Interviewer: The target is a DUF1902 domain-containing protein, with this sequence: MERLVNIHIEKLSEGLYLATSEEVPGLVAQGRTVAEAVEIARDVIRKLLEAREERQNTAVKFLPLPNSFDYSLIIGS

The starting nanobody, numbered sequentially along its chain, is: QVQLQESGGGLVQAGSSLRLACAATGSNFKTLGMGWYRQAPGKQRGMVAIILGDVYINYADSVKGRFTISRDNAKNTVYLQMNSLKPEDTATYYCHAITTPRGGPRRNAKEYWGQGTQVTVSS

This is the structural model for those sequences.
Amino acid sequence: MERLVNIHIEKLSEGLYLATSEEVPGLVAQGRTVAEAVEIARDVIRKLLEAREERQNTAVKFLPLPNSFDYSLIIGS
Amino acid sequence: QVQLQESGGGLVQAGSSLRLACAATGSNFKTLGMGWYRQAPGKQRGMVAIILGDVYINYADSVKGRFTISRDNAKNTVYLQMNSLKPEDTATYYCHAITTPRGGPRRNAKEYWGQGTQVTVSS
């Protein structure tokens, strides 16, 4: 089931991008591009959700996808 | 403010082991992640091993299987166990920490670097 998660992206020194989320307390990811940081964040969130199902942890709540919405896509060359 | 205290470097023969430690000290912060980077003369600083958040650990390909990173969250301390050391592991090893204010949002991260500890591996 797909769900919405808000993440925050910051550019750090040495050309790194950091992804965090107030909605997912265990999420911290970094990458050399925004796209990479987002992909790693997606993977980390997936692992945290799998751990939640095993332990029935309810600390994280996400919104379901709406039937219709706008989506901003980050693309590289 | 955060200060990083590194220890454990030295001169060893190839095949030996070393354990590096780095403690993050200070007030009013929490640690989002910690790790080790290294820089040999004439090279750019590169990632060796990092622990971010609760579940993410990554290693440089050149150290996988030989180095192990671990963390003691109660002490804000990260360790790097370096086994089967090779001459190409010779470098200055820098502790790196990413922090946020305690009690604040997880955005507005701050980075801190240690002063570095020398690891020299002779053949």

Designer: All structures and outcomes here are computed, with none measured experimentally.

Interviewer: What does the binder mutation pair Tyr56→Ile + Asn108→Arg do?

Designer: Tyr56 in CDR2 rests against the target's helical Ile40 and Val44, while Asn108 in CDR3 makes a backbone hydrogen bond to target Glu10. The mutant is expected to be a far weaker binder than the starting design, our reference. No reliable pose emerges, and either mutation could be responsible.

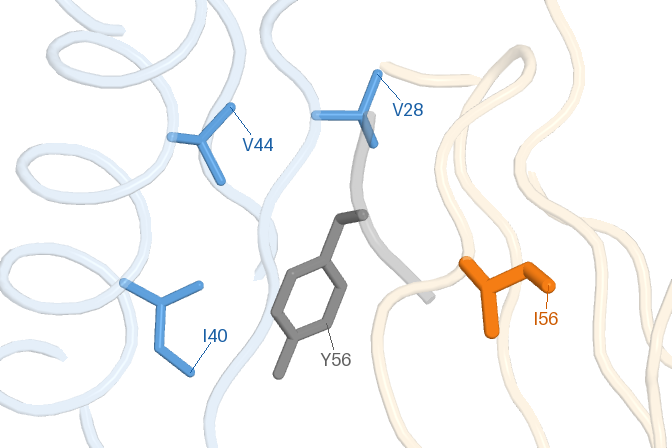
Tyr56→Ile, overlaid on the reference pose near target Ile40 and Val44, with the old side chain gray, the new orange and target residues blue. These views use one predicted model apiece and draw its polar contacts as dashes; some don't hold up in repeat predictions, and the text doesn't count them.

Interviewer: And Leu52→Phe + Arg106→Glu?

Designer: Leu52 in CDR2 covers target Val28, Ala29 and Gln30. Arg106 in CDR3 touches target Pro25 and hydrogen-bonds to Glu22 and the Val24 backbone. The pair is predicted to destabilize the complex greatly, leaving its arrangement uncertain. Crowding by the ring or repulsion from Glu22 might contribute.

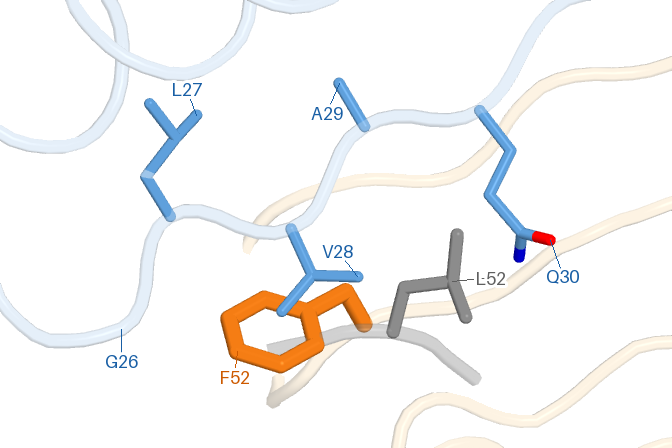
Leu52→Phe beside target Val28, Ala29 and Gln30.

Interviewer: What about Leu32→Arg + Tyr56→Phe?

Designer: Leu32 in CDR1 contacts target Val28, and Tyr56 meets the helix. This mutant is far inferior by the score and has no dependable pose. A charge may suit Val28 poorly, though tyrosine's lost hydroxyl could also matter.

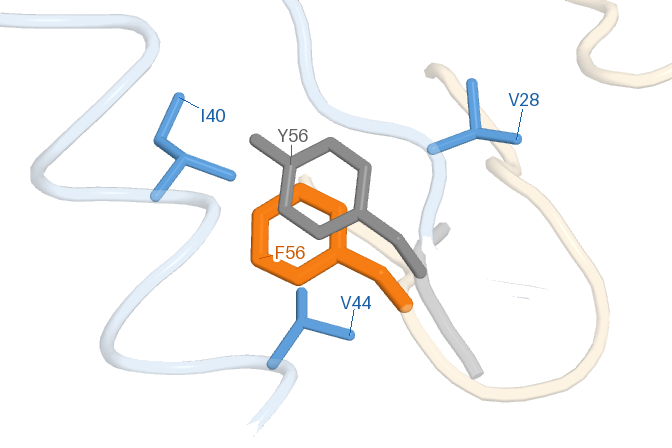
Tyr56→Phe near target Val28, Ile40 and Val44.

Interviewer: How does Thr99→Val + Arg106→Asp fare?

Designer: Thr99 in CDR3 has no lasting target contact, and Arg106 lies by target Glu22 and Pro25. The mutant is expected to be a stronger binder and becomes the reference. Val99 stays out of contact, while Asp106 touches target Thr20 and forms a backbone hydrogen bond with it. Binder Pro105 gains target Glu22 and Val55 gains Lys47, though Trp113 loses Glu14. The loop may sit better against the strand, but neither mutation is isolated.

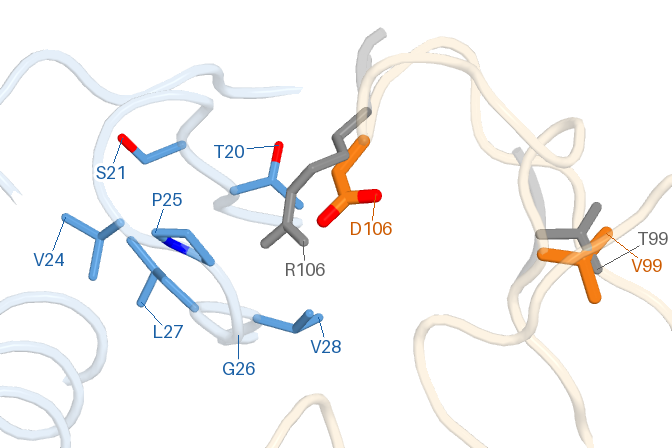
Arg106→Asp + Thr99→Val, with target Thr20, Val24 and Pro25.

Interviewer: What happens with Asp54→Ser + Tyr56→Val?

Designer: Asp54 in CDR2 pairs backbone to backbone with target Gly26, and Tyr56 covers Ile40 and Val44. Predicted binding is much weaker, with no trustworthy placement. Serine could keep a backbone bond, so I suspect the missing ring, though that is an inference.

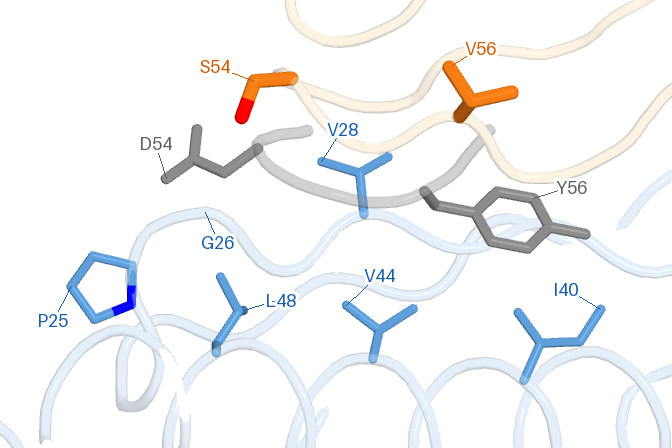
Tyr56→Val + Asp54→Ser, overlaid on the reference pose near target Gly26, Ile40 and Val44.

Interviewer: And Tyr56→Asn alone?

Designer: This replaces the ring lying on those same helix residues. It is predicted to destabilize the complex severely, and no convincing pose remains. A small polar amide probably covers that hydrophobic patch poorly, consistent with the other Tyr56 mutants, although the phenylalanine one leaves open whether any other ring would do.

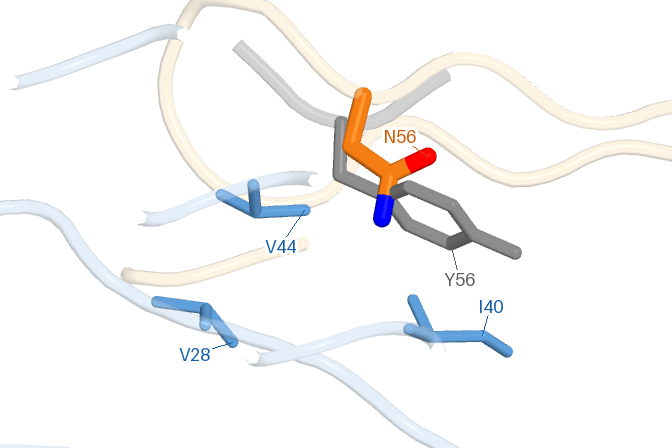
Tyr56→Asn beside target Ile40 and Val44.

Interviewer: What does Glu111→Asp change?

Designer: Glu111 in CDR3 touches target Leu12 and hydrogen-bonds to Ser13, including its backbone. The mutant is superior by the score and becomes the reference. Asp111 keeps those contacts and nestles against Ser13. Binder Ile98 now reaches Leu12, and framework Trp113 bonds to Ser13 and regains Glu14. The shorter side chain seems to draw this target loop closer.

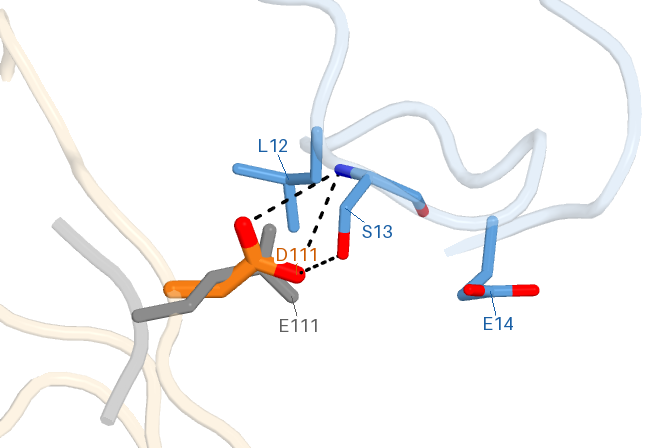
Glu111→Asp with target Leu12, Ser13 and Glu14.

Interviewer: What about Asn58→Asp + Asp111→Glu?

Designer: Asn58 in CDR2 has no persistent contact, while Asp111 holds target Leu12 and Ser13. A weaker binder is expected. Asp58 makes no steady contact either, and Glu111 keeps its bonds, but the new links from Ile98 to Leu12 and Trp113 to Ser13 vanish, supporting the case for the shorter acid. Binder Tyr37 also loses its bond to target Gln30, while Tyr56 gains Ala29.

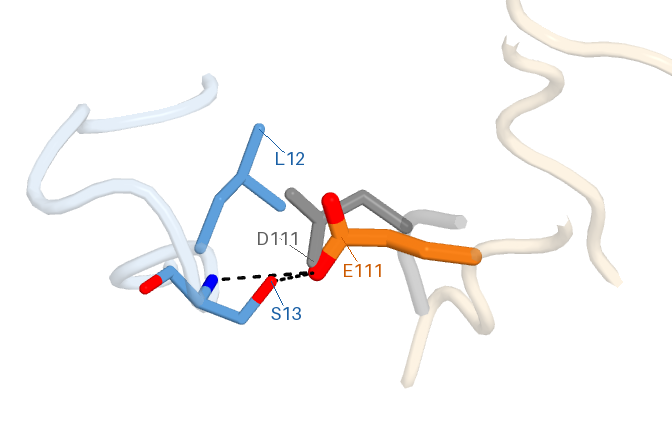
Asp111→Glu beside target Leu12 and Ser13.

Interviewer: And Asp106→Ser + Arg107→Lys?

Designer: Asp106 bonds to target Thr20, and Arg107 leans on target His8 and forms a salt bridge with Glu22. By the score, this mutant is far inferior. Ser106 still touches Thr20 and Lys107 still touches His8, but the backbone bond and the bridge are gone. Positive charge alone apparently doesn't preserve this arrangement.

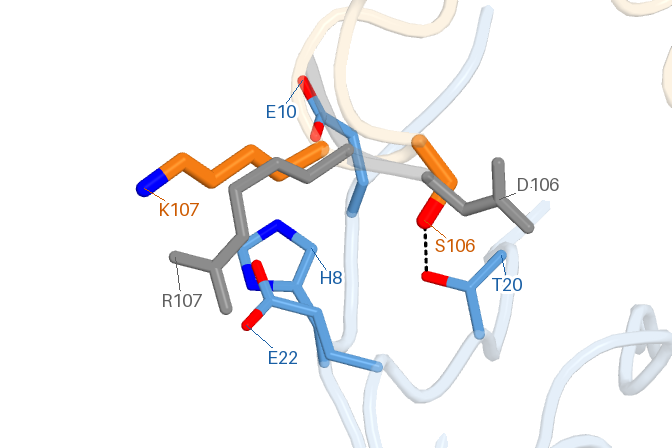
Arg107→Lys + Asp106→Ser near target His8, Thr20 and Glu22.

Interviewer: How about Asn28→Phe?

Designer: The binder's Asn28, in CDR1, has no regular contact with the target. Predicted binding is about the same, so the reference stands. Binder Arg107 adds a hydrogen bond to target His8, but the new ring finds no partner, which probably explains the indifference.

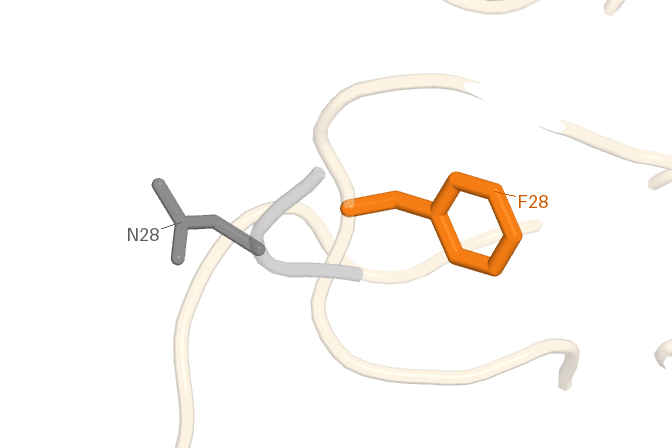
Asn28→Phe, with no target residue near enough to draw.

Interviewer: What follows from Arg107→His + Asp111→Glu?

Designer: Arg107 spans target His8 and Glu22, and Asp111 grips Ser13. Together the mutations are predicted to destabilize the complex greatly. His107 keeps His8 but loses the salt bridge, and binder Trp113 again loses its Ser13 bond. Binder Asp106 gains a backbone bond to Glu22, bringing two negative charges close, perhaps unfavorably without arginine to offset them.

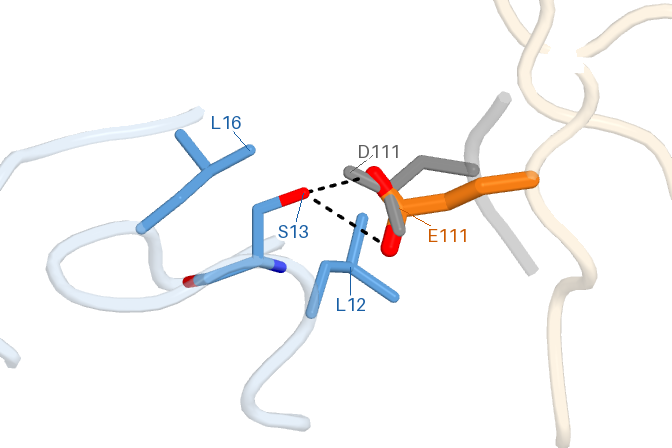
Asp111→Glu near target Leu12, Ser13 and Leu16.

Interviewer: And Leu52→Ile + Asp111→Asn?

Designer: Leu52 lies across target Val28 through Gln30, and Asp111 bonds to Ser13. The mutant is expected to be a much weaker binder and cannot be placed reliably. Both swaps preserve size, so side-chain shape at 52 or charge at 111 may matter.

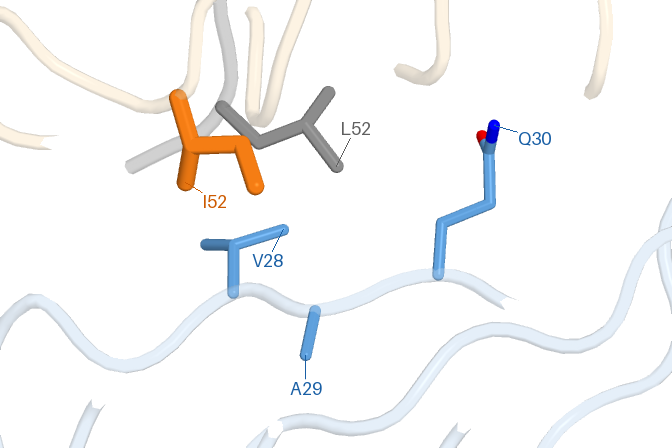
Leu52→Ile, overlaid on the reference pose near target Val28, Ala29 and Gln30.

Interviewer: What does Val55→Ile do?

Designer: Val55 in CDR2 touches Val44 and Leu48 on the target helix. The mutant is about equal by the score and isn't retained. Ile55 keeps both contacts and reaches Lys47, suggesting room for an extra carbon but little benefit from it.

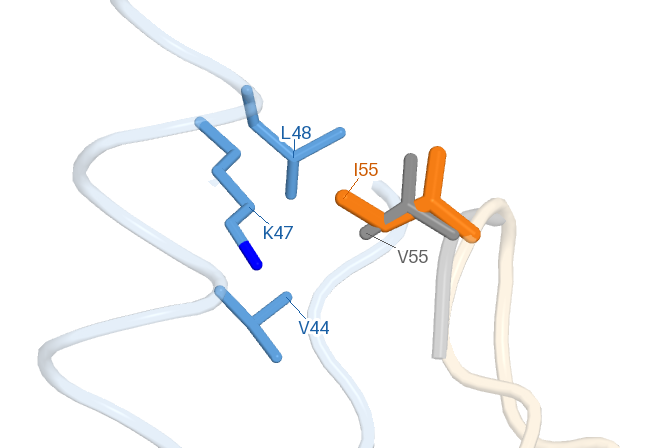
Val55→Ile against target Val44, Lys47 and Leu48.

Interviewer: What about Asn108→Gln?

Designer: Asn108 makes the backbone bond to target Glu10. Lengthening it is predicted to destabilize the complex. Gln108 only grazes Glu10, binder Asp106 shifts its backbone bond from Thr20 to Glu22, and Pro105 and Arg107 lose their links to Glu22. Asparagine likely supports the loop shape these contacts need.

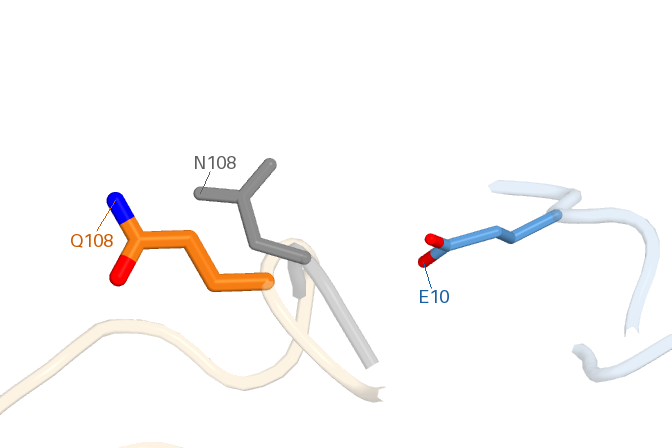
Asn108→Gln beside target Glu10.

Interviewer: And Gly53→Trp + Arg107→Asn?

Designer: Gly53 in CDR2 just brushes target Gly26 and Val28, while Arg107 engages His8 and Glu22. This mutant is far inferior by the score, with an unresolved pose. Tryptophan may not fit, and asparagine cannot form a salt bridge.

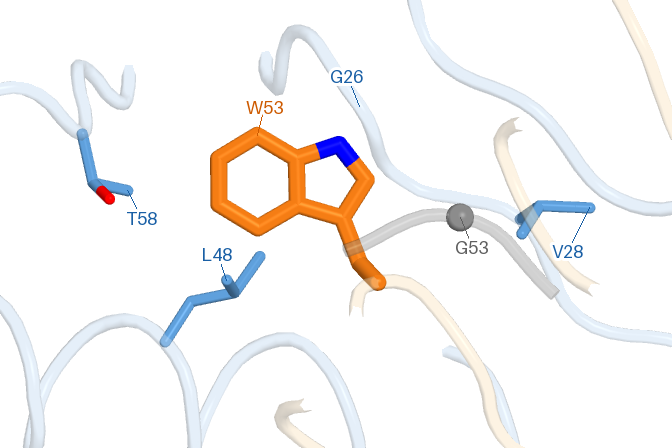
Gly53→Trp near target Gly26, Val28 and Leu48.

Interviewer: How does Ile98→Tyr turn out?

Designer: Ile98 in CDR3 sits against target Leu12 and Leu18. A far weaker binder is expected, and no credible pose is found. Those leucines probably leave too little room for a large ring with a polar tip.

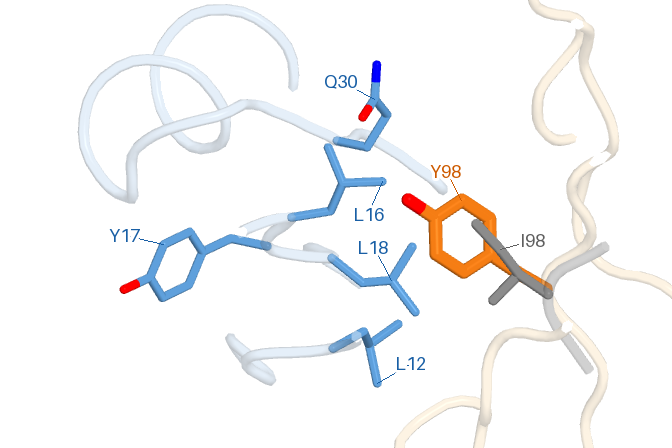
Ile98→Tyr near target Leu12, Leu16 and Leu18.

Interviewer: What about Ala109→Tyr?

Designer: Ala109 in CDR3 makes a backbone bond to target Glu10. The mutation is predicted to destabilize the complex substantially. Tyr109 touches Glu10, Leu18 and Thr20, and binder Arg107 bonds to His8, but the backbone bond disappears. Binder Asp54 also loses Gly26 and Pro105 loses Glu22, so the bulk may push the nanobody out of position.

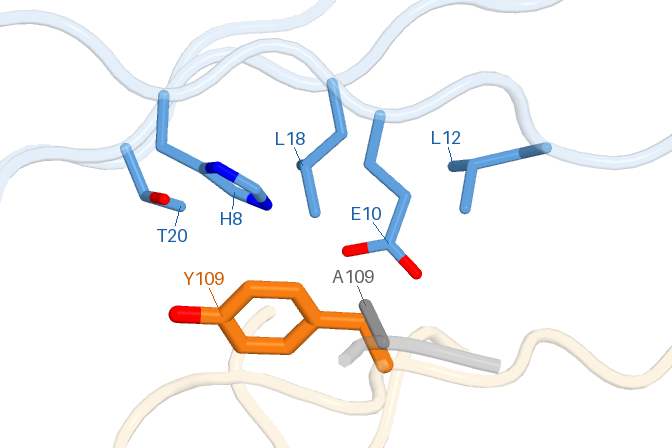
Ala109→Tyr with target Glu10, Leu18 and Thr20.

Interviewer: And Thr31→Val + Pro101→Arg?

Designer: Neither Thr31 in CDR1 nor Pro101 in CDR3 touches the target consistently. The mutant is superior by the score and becomes the reference. The new residues make no steady contact either, so contacts don't explain the gain.

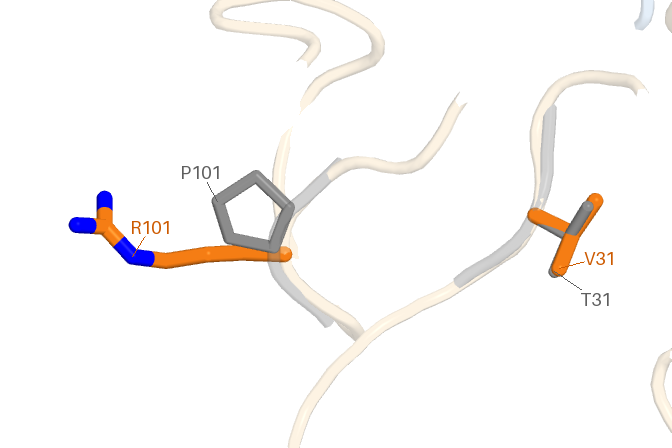
Thr31→Val + Pro101→Arg, with no target residue within drawing range.

Interviewer: Which design is best overall?

Designer: That one, carrying Thr31→Val + Thr99→Val + Pro101→Arg + Arg106→Asp + Glu111→Asp. It has a confidently modelled interface and is expected to be a far stronger binder than the start. Its sequence is: QVQLQESGGGLVQAGSSLRLACAATGSNFKVLGMGWYRQAPGKQRGMVAIILGDVYINYADSVKGRFTISRDNAKNTVYLQMNSLKPEDTATYYCHAIVTRRGGPDRNAKDYWGQGTQVTVSS

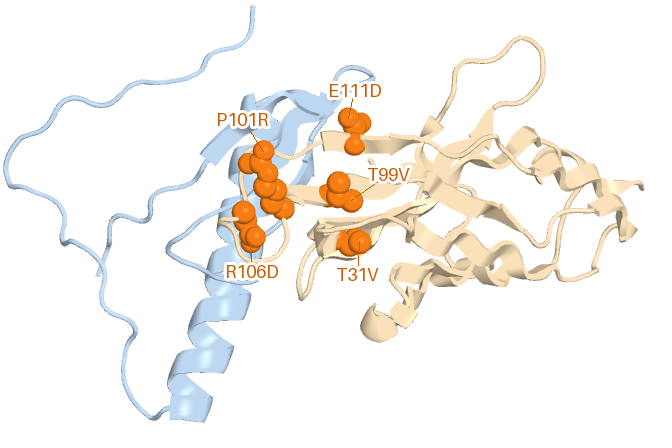
The final complex, with the target pale blue, the binder pale orange and the mutated side chains as orange spheres.

Interviewer: What does this target want from a binder?

Designer: The predictions favor hydrophobic coverage by binder Leu32 and Leu52 around target Val28, valine or isoleucine at 55 and tyrosine at 56 on the helix, and compact Ile98 against Leu12 and Leu18. They favor backbone bonds from Asp54 to target Gly26, Asp106 to Thr20, and Asn108 and Ala109 to Glu10. The short acid Asp111 suits Ser13, supported by framework Trp113, while framework Tyr37 bonds to Gln30. Arg107 beside His8 seems worth keeping, though it is never mutated alone and its salt bridge is absent from the final model. The predictions disfavor bulky rings at 98 and 109, longer side chains at 108 and 111, and a small polar residue at 56.